# Antibody changes at the surface of an acyl carrier protein

The target was an acyl carrier protein from an Actinomycetes bacterium: MNGHKAAGDAVRALVLDEVLRIAPDIEPSALDDTADLRRTADLDSLDFQTLIEAIAARTGVVVPEGDYQQVRSLQGMTDYISSRMG

The starting antibody Fv was: VH: QVQLVQSGAEVKKPGSSVKVSCKASGGTLRNLYFSWVRQAPGQGLEWMGGIYLTIDFTNYAQKFQGRVTITADESTSTAYMELSSLRSEDTAVYYCARLEIPIGTLLFWGQGTLVTVSS VL: DIVMTQSPDSLAVSLGERATINCKSSQSLYNSKTQKNKLAWYQQKPGQPPKLLIYWASTRASGVPDRFSGSGSGTDFTLTISSLQAEDVAVYYCQQNHDFTYTFGQGTKVEIK

The two are predicted to dock like this:
Amino acid sequence: MNGHKAAGDAVRALVLDEVLRIAPDIEPSALDDTADLRRTADLDSLDFQTLIEAIAARTGVVVPEGDYQQVRSLQGMTDYISSRMG
Amino acid sequence: QVQLVQSGAEVKKPGSSVKVSCKASGGTLRNLYFSWVRQAPGQGLEWMGGIYLTIDFTNYAQKFQGRVTITADESTSTAYMELSSLRSEDTAVYYCARLEIPIGTLLFWGQGTLVTVSS
Amino acid sequence: DIVMTQSPDSLAVSLGERATINCKSSQSLYNSKTQKNKLAWYQQKPGQPPKLLIYWASTRASGVPDRFSGSGSGTDFTLTISSLQAEDVAVYYCQQNHDFTYTFGQGTKVEIK
Repeated sequence: MNGHKAAGDAVRALVLDEVLRIAPDIEPSALDDTADLRRTADLDSLDFQTLIEAIAARTGVVVPEGDYQQVRSLQGMTDYISSRMG
Repeated sequence: QVQLVQSGAEVKKPGSSVKVSCKASGGTLRNLYFSWVRQAPGQGLEWMGGIYLTIDFTNYAQKFQGRVTITADESTSTAYMELSSLRSEDTAVYYCARLEIPIGTLLFWGQGTLVTVSS
Repeated sequence: DIVMTQSPDSLAVSLGERATINCKSSQSLYNSKTQKNKLAWYQQKPGQPPKLLIYWASTRASGVPDRFSGSGSGTDFTLTISSLQAEDVAVYYCQQNHDFTYTFGQGTKVEIK
């Protein structure tokens, strides 16, 4: 019945996993899902592009550069990916 | 190009279980999603559930919740569907199908596996 | 689960004539994030697995002839075969893929009159 919500939680876990691969010093419990990941995780432009490409490789969802505004936060990325997975 | 090859036909007694396999090969994307759809003789298509490998997420149709288990082995690119407590009305062709992202539809289908449940 | 209802259950159409199949869902299939209606149409011939014809309500899958078109939004959708050919004799299914479930309509059998 609530398959989209449960899938959203699974997508969030995948995104967080990729963030932690790039920025292993982050405490997951300290993340604000709505905060800008580049600031929160101290990601430069190359790190952020690496994150997006890693997620695309695992999920099949490509985020074009024109959509980067929608995926700046953990919540934004989760919503973007899960709405396009199915 | 993606190919889905399923295990062979099975004959089962009521009350038993069946496990059907679906091996994926080819294509440029990883095997992200496997879905299972069945069709009883002369009847329509019925979605049973699916597994999203990369997010470790499995979703079942309400009708089959509790009787169906869908799993996958990423190392062999093989998905499995197990249906327990079989009854005669479970006699059907069982298809695996792969979801294509971002389209979100079942684009690639296996050849189907006939499961016959009879005493 | 979202219920998908097709009409008619069967349809007989003369060669070269128009066939129209309707599909109604119990909930809106519109996804505001992607601005797509999560509705697909499949064709199935005897002894074969289904073949995808239309996705996102109106987008033809690769290799599908122009005579197949899909329309509609929200809860009401239509598959149209503008000039029925002999090879179009099949059962047609609508299917929703909204909310990570994939329910099918009951099917519509299309025959030559």

The modelled site joined the target's first helix (A6, A7, A10, V11, L14) to its C-terminal end (S82 through G86), with R58 nearby. Heavy-chain CDR-H2 lay against the first helix, light-chain CDR-L1 met target S83 and R84, and both CDR3 loops reached target M85. Numbering is sequential along each chain.

All structures and effects here were computed, and binding was never measured. Each design was compared with the parent sequence, meaning the best one up to that point.

## 1. Heavy-chain L32P

Heavy-chain L32P was predicted to be neutral. Neither leucine nor proline held a steady target contact from this CDR-H1 position. Elsewhere, heavy-chain I101 reached target V61 and light-chain K33 reached target D79, without net benefit. The parent sequence stayed.

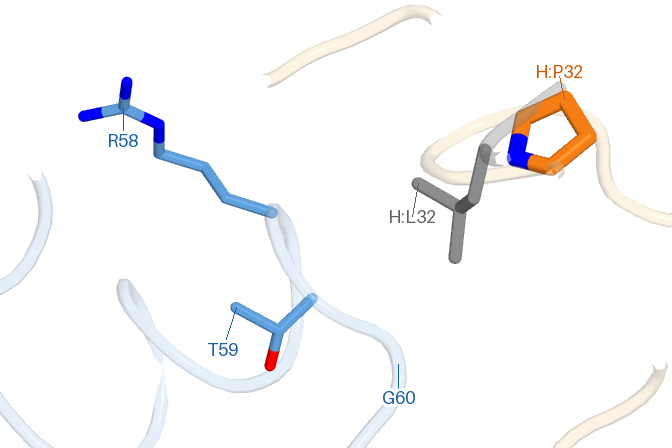
Heavy-chain L32P near target R58, T59 and G60, with the old side chain gray, the new one orange and target residues blue. Dashes in these pictures mark polar contacts in a single prediction; the description keeps to bonds found in a majority of the models.

## 2. Light-chain F100Q

Predicted binding was weaker with light-chain F100Q. In CDR-L3, phenylalanine had packed against target A7, S82, M85 and G86, whereas glutamine only grazed A7 and G86. Heavy-chain I55 also lost target V11, and heavy-chain I101 shifted from target M85 to G60 and V61. A flexible amide probably could not replace the ring's broad nonpolar face, and phenylalanine was retained.

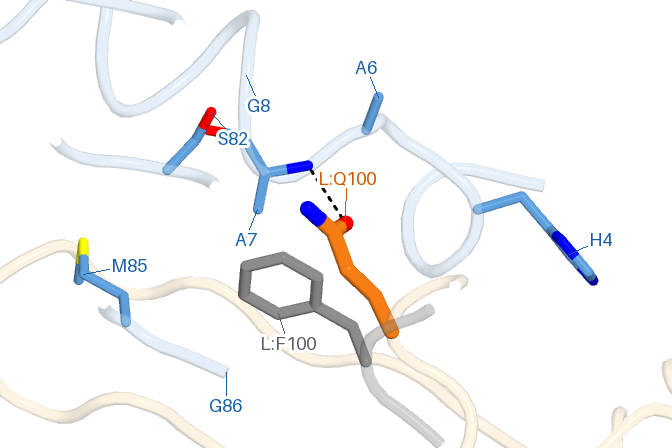
Light-chain F100Q with target H4, A6, A7, G8, S82, M85 and G86.

## 3. Light-chain F100I

Light-chain F100I underperformed in silico and was dropped. No reliable pose emerged to compare with phenylalanine's packing. Since isoleucine is also nonpolar, the result suggested that this position needed size or flatness as well as hydrophobicity.

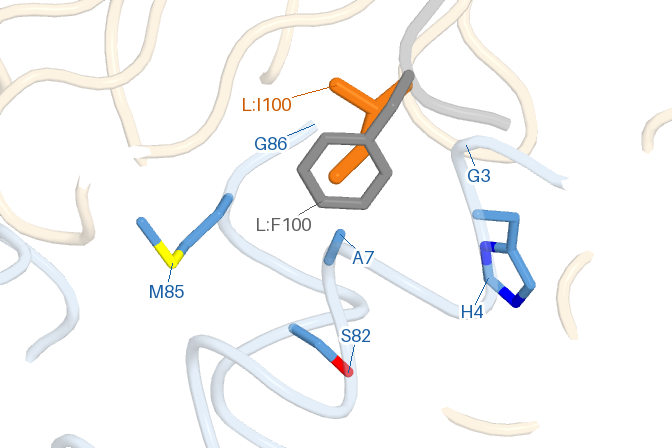
Light-chain F100I with target G3, H4, A7, S82, M85 and G86.

## 4. Light-chain F100W

The modelled interface improved with light-chain F100W. Tryptophan kept phenylalanine's partners, extended to target V11 and formed a backbone-to-backbone hydrogen bond with target G86. Heavy-chain I101 also gained target G60. The larger ring plausibly bridged the first helix and the C-terminus more fully. This became the parent sequence.

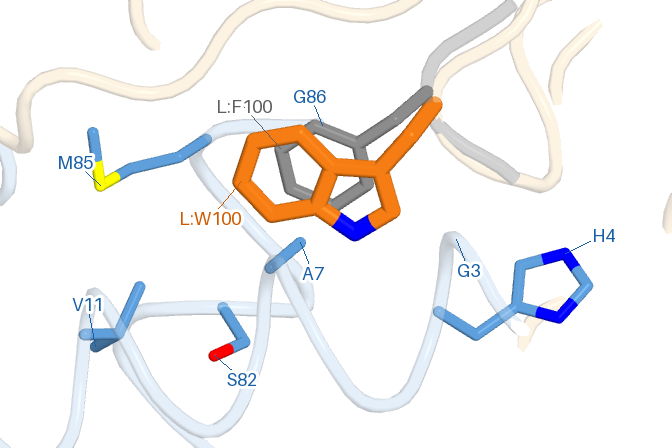
Light-chain F100W with target G3, H4, A7, V11, S82, M85 and G86.

## 5. Heavy-chain I55F

Heavy-chain I55F was predicted to be strongly deleterious. Isoleucine in CDR-H2 had packed against target A10, V11, L14 and M85. Phenylalanine kept all but V11, while heavy-chain F57 gained target A10. So small a contact difference hardly explained the penalty, though a rigid ring may have fitted this patch poorly. Isoleucine stayed.

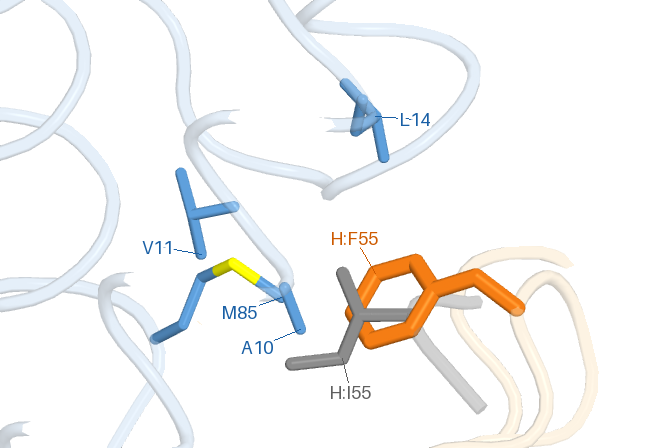
Heavy-chain I55F with target A10, V11, L14 and M85.

## 6. Light-chain D99H

Light-chain D99H left predicted binding about the same. The CDR-L3 aspartate had packed against target H4 and hydrogen-bonded to it, while histidine merely brushed target G86. That bond apparently contributed little, and the change was not kept.

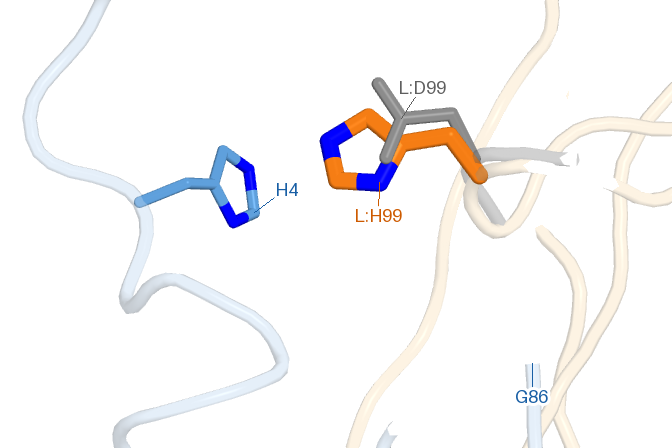
Light-chain D99H with target H4 and G86.

## 7. Heavy-chain I101P

The predicted effect of heavy-chain I101P was negative. Isoleucine in CDR-H3 had touched target G60 and M85, but proline reached only G60. Lost nonpolar packing against methionine was a likely cause, perhaps compounded by proline's constraint on the loop. The parent sequence stood.

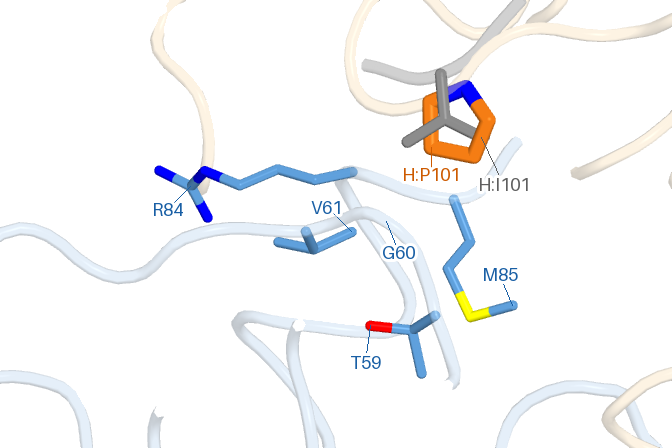
Heavy-chain I101P with target T59, G60, V61, R84 and M85.

## 8. Light-chain K33N

Light-chain K33N outperformed the parent sequence in silico and replaced it. The CDR-L1 lysine had rested against target D79 and S83 without a salt bridge. Asparagine gave up D79, kept S83 and hydrogen-bonded to target R84. A directed polar bond seemed to suit this helix better than packing alone.

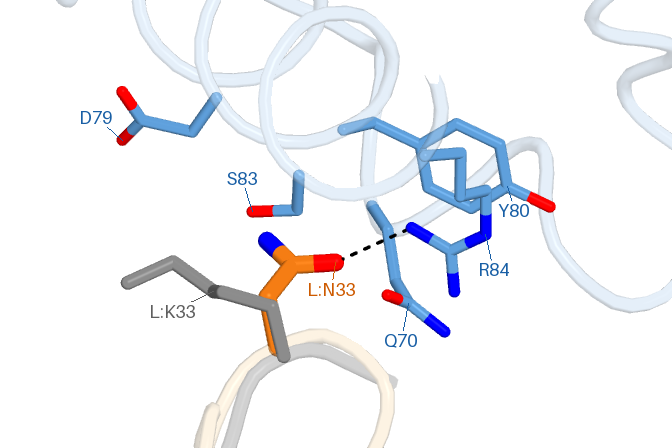
Light-chain K33N with target Q70, D79, Y80, S83 and R84.

## 9. Heavy-chain I55N

With heavy-chain I55N, the modelled interface deteriorated sharply. Isoleucine had covered target A10, V11, L14 and M85, while the asparagine design had no dependable pose. Those nonpolar side chains offer an amide little to bond with, which probably explained the loss. The change was discarded.

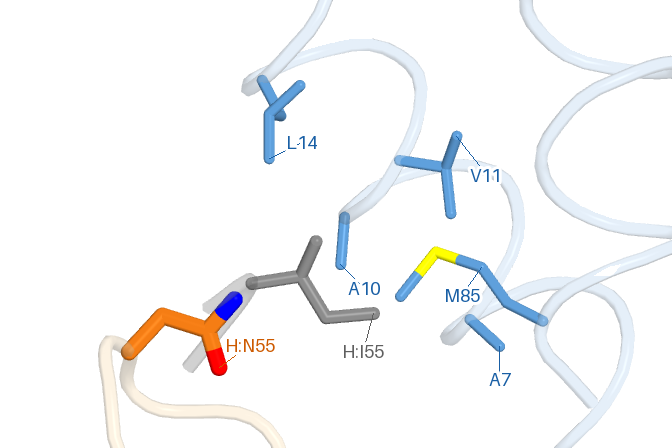
Heavy-chain I55N, laid onto the earlier design's pose, with target A7, A10, V11, L14 and M85.

## 10. Light-chain T34H

Light-chain T34H made no clear difference in silico. Threonine in CDR-L1 had packed against target S83 and R84, and histidine kept only R84. Neighboring light-chain N33 gained a hydrogen bond to target S83, possibly compensating. Threonine remained.

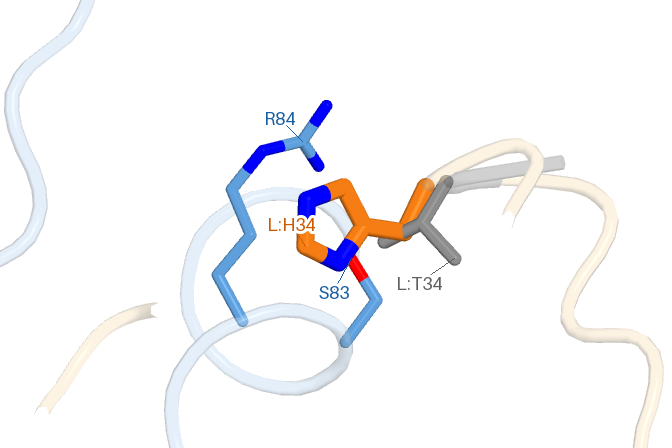
Light-chain T34H with target S83 and R84.

## 11. Heavy-chain N31I

The predicted effect of heavy-chain N31I was negligible. The CDR-H1 asparagine had touched target T59 and hydrogen-bonded to its backbone, whereas isoleucine made no lasting contact. An exposed bond may be worth little when water can replace it. The parent sequence was unchanged.

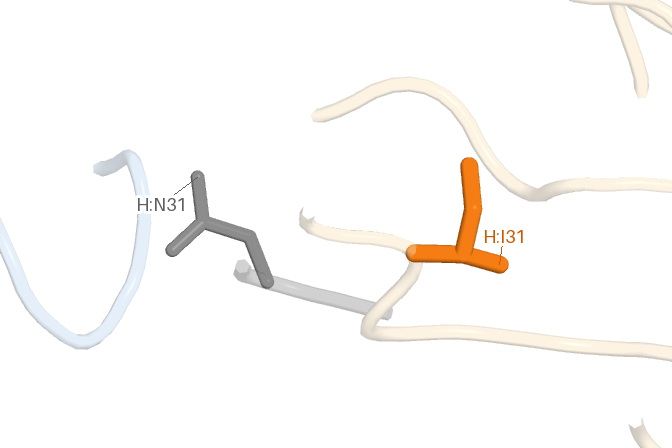
Heavy-chain N31I, with the old binder laid onto the new pose and no target residue close enough to draw.

## 12. Heavy-chain Y33A

Predicted binding was stronger with heavy-chain Y33A, which became the parent sequence. This CDR-H1 tyrosine had touched target M85 in the starting complex but no longer held a steady contact, and alanine made none either. The contacts therefore did not explain the gain, although removing bulk may have let neighboring loops settle.

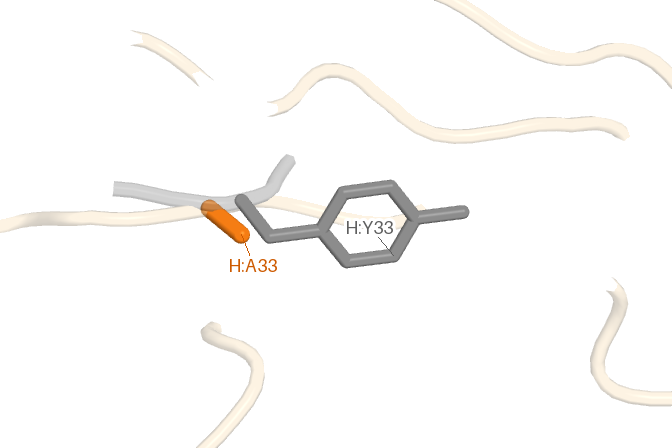
Heavy-chain Y33A, with no target residue close enough to draw.

## 13. Heavy-chain G104N

Heavy-chain G104N proved neutral in silico and was not adopted. Glycine in CDR-H3 had no steady contact, while asparagine hydrogen-bonded to the backbone of target R84 and M85. Heavy-chain Y52 also bonded to the target M85 backbone. The cost of stripping water from these groups, or of losing glycine's flexibility, may have cancelled any gain.

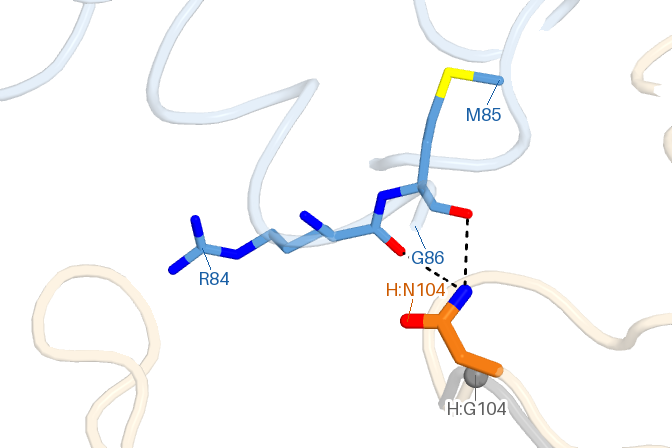
Heavy-chain G104N with target R84, M85 and G86.

## 14. Heavy-chain I55R

Predicted binding was far weaker with heavy-chain I55R, so isoleucine stayed. In the parent sequence it packed against target A10, L14 and M85, whereas arginine yielded no trustworthy pose. A long, charged side chain presumably suited this nonpolar patch poorly. Together with phenylalanine and asparagine, it suggested that both shape and hydrophobicity mattered.

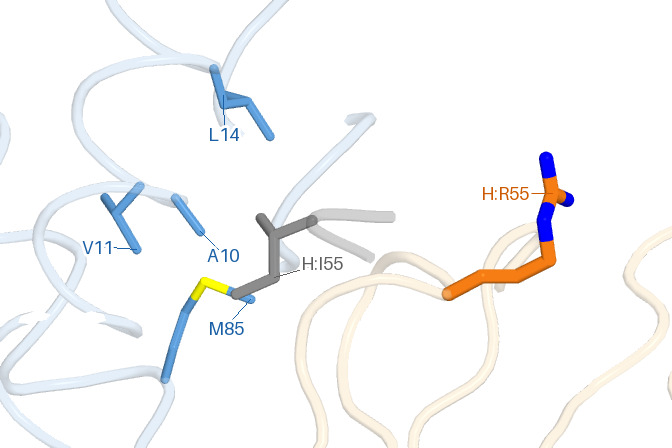
Heavy-chain I55R, laid onto the earlier design's pose, with target A10, V11, L14 and M85.

## 15. Heavy-chain L32I

Heavy-chain L32I left the modelled interface about as favorable as before. Leucine had skimmed target R58, T59 and G60, while isoleucine packed against T59, and heavy-chain Y52 gained a hydrogen bond to the target M85 backbone. As with proline, this peripheral position appeared tolerant. Leucine was kept.

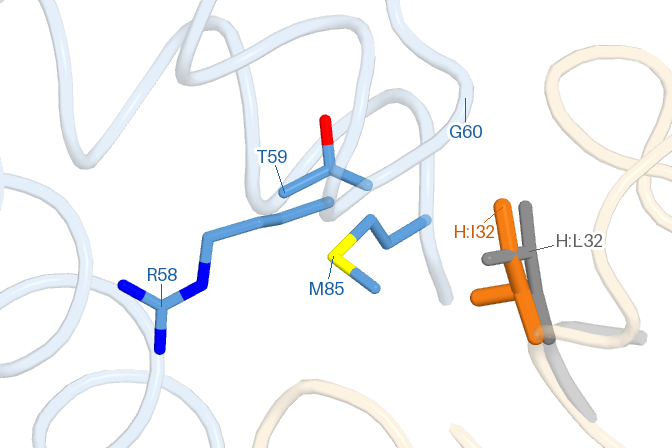
Heavy-chain L32I with target R58, T59, G60 and M85.

## 16. Light-chain N33R

Light-chain N33R was predicted to be neutral. Arginine kept target S83 but traded asparagine's hydrogen bond to R84 for packing and a salt bridge with D79. Light-chain D99 bonded to target H4, while light-chain W100 lost its contact there. Either polar link seemed to serve, so positive charge alone was unlikely to have been lysine's drawback. Asparagine stayed.

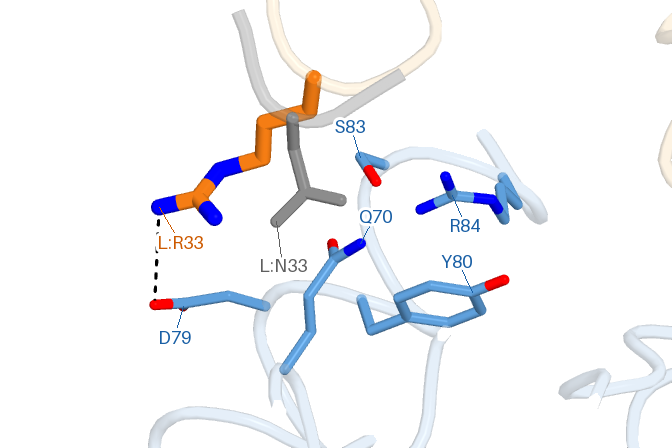
Light-chain N33R with target Q70, D79, Y80, S83 and R84.

## What the predictions favored

Design 12 was the best overall, carrying light-chain F100W + K33N and heavy-chain Y33A. It far outperformed the start in silico, with a confidently modelled interface.

Its sequence was: VH: QVQLVQSGAEVKKPGSSVKVSCKASGGTLRNLAFSWVRQAPGQGLEWMGGIYLTIDFTNYAQKFQGRVTITADESTSTAYMELSSLRSEDTAVYYCARLEIPIGTLLFWGQGTLVTVSS VL: DIVMTQSPDSLAVSLGERATINCKSSQSLYNSNTQKNKLAWYQQKPGQPPKLLIYWASTRASGVPDRFSGSGSGTDFTLTISSLQAEDVAVYYCQQNHDWTYTFGQGTKVEIK

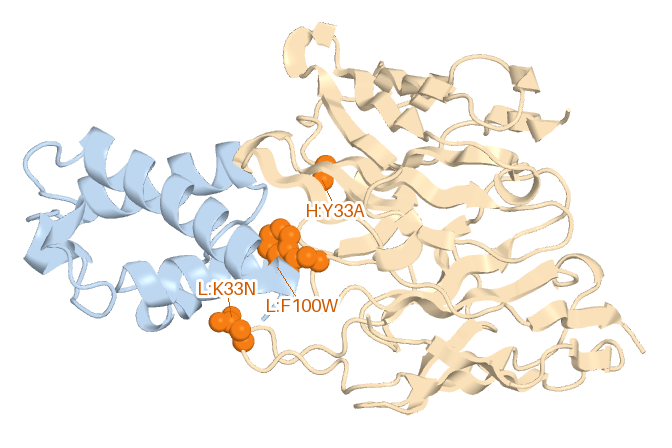
The final complex, with the target pale blue, the binder pale orange and side chains differing from the start as orange spheres.

The predictions favored nonpolar packing around target M85 and the first helix. That meant a large aromatic at light-chain 100, best of all tryptophan, and branched isoleucine at heavy-chain 55 and 101. Beside this core, they favored a polar residue at light-chain 33 that bonded to target R84 or D79, and alanine over tyrosine at heavy-chain 33. Heavy-chain T54 and F57 and light-chain K38 also held contacts but were never varied.

The changes to avoid were glutamine or isoleucine at light-chain 100, proline at heavy-chain 101 and, above all, aromatic, polar or charged replacements at heavy-chain 55. Gaining or losing hydrogen bonds elsewhere, through heavy-chain 31 or 104 or light-chain 99, made little predicted difference.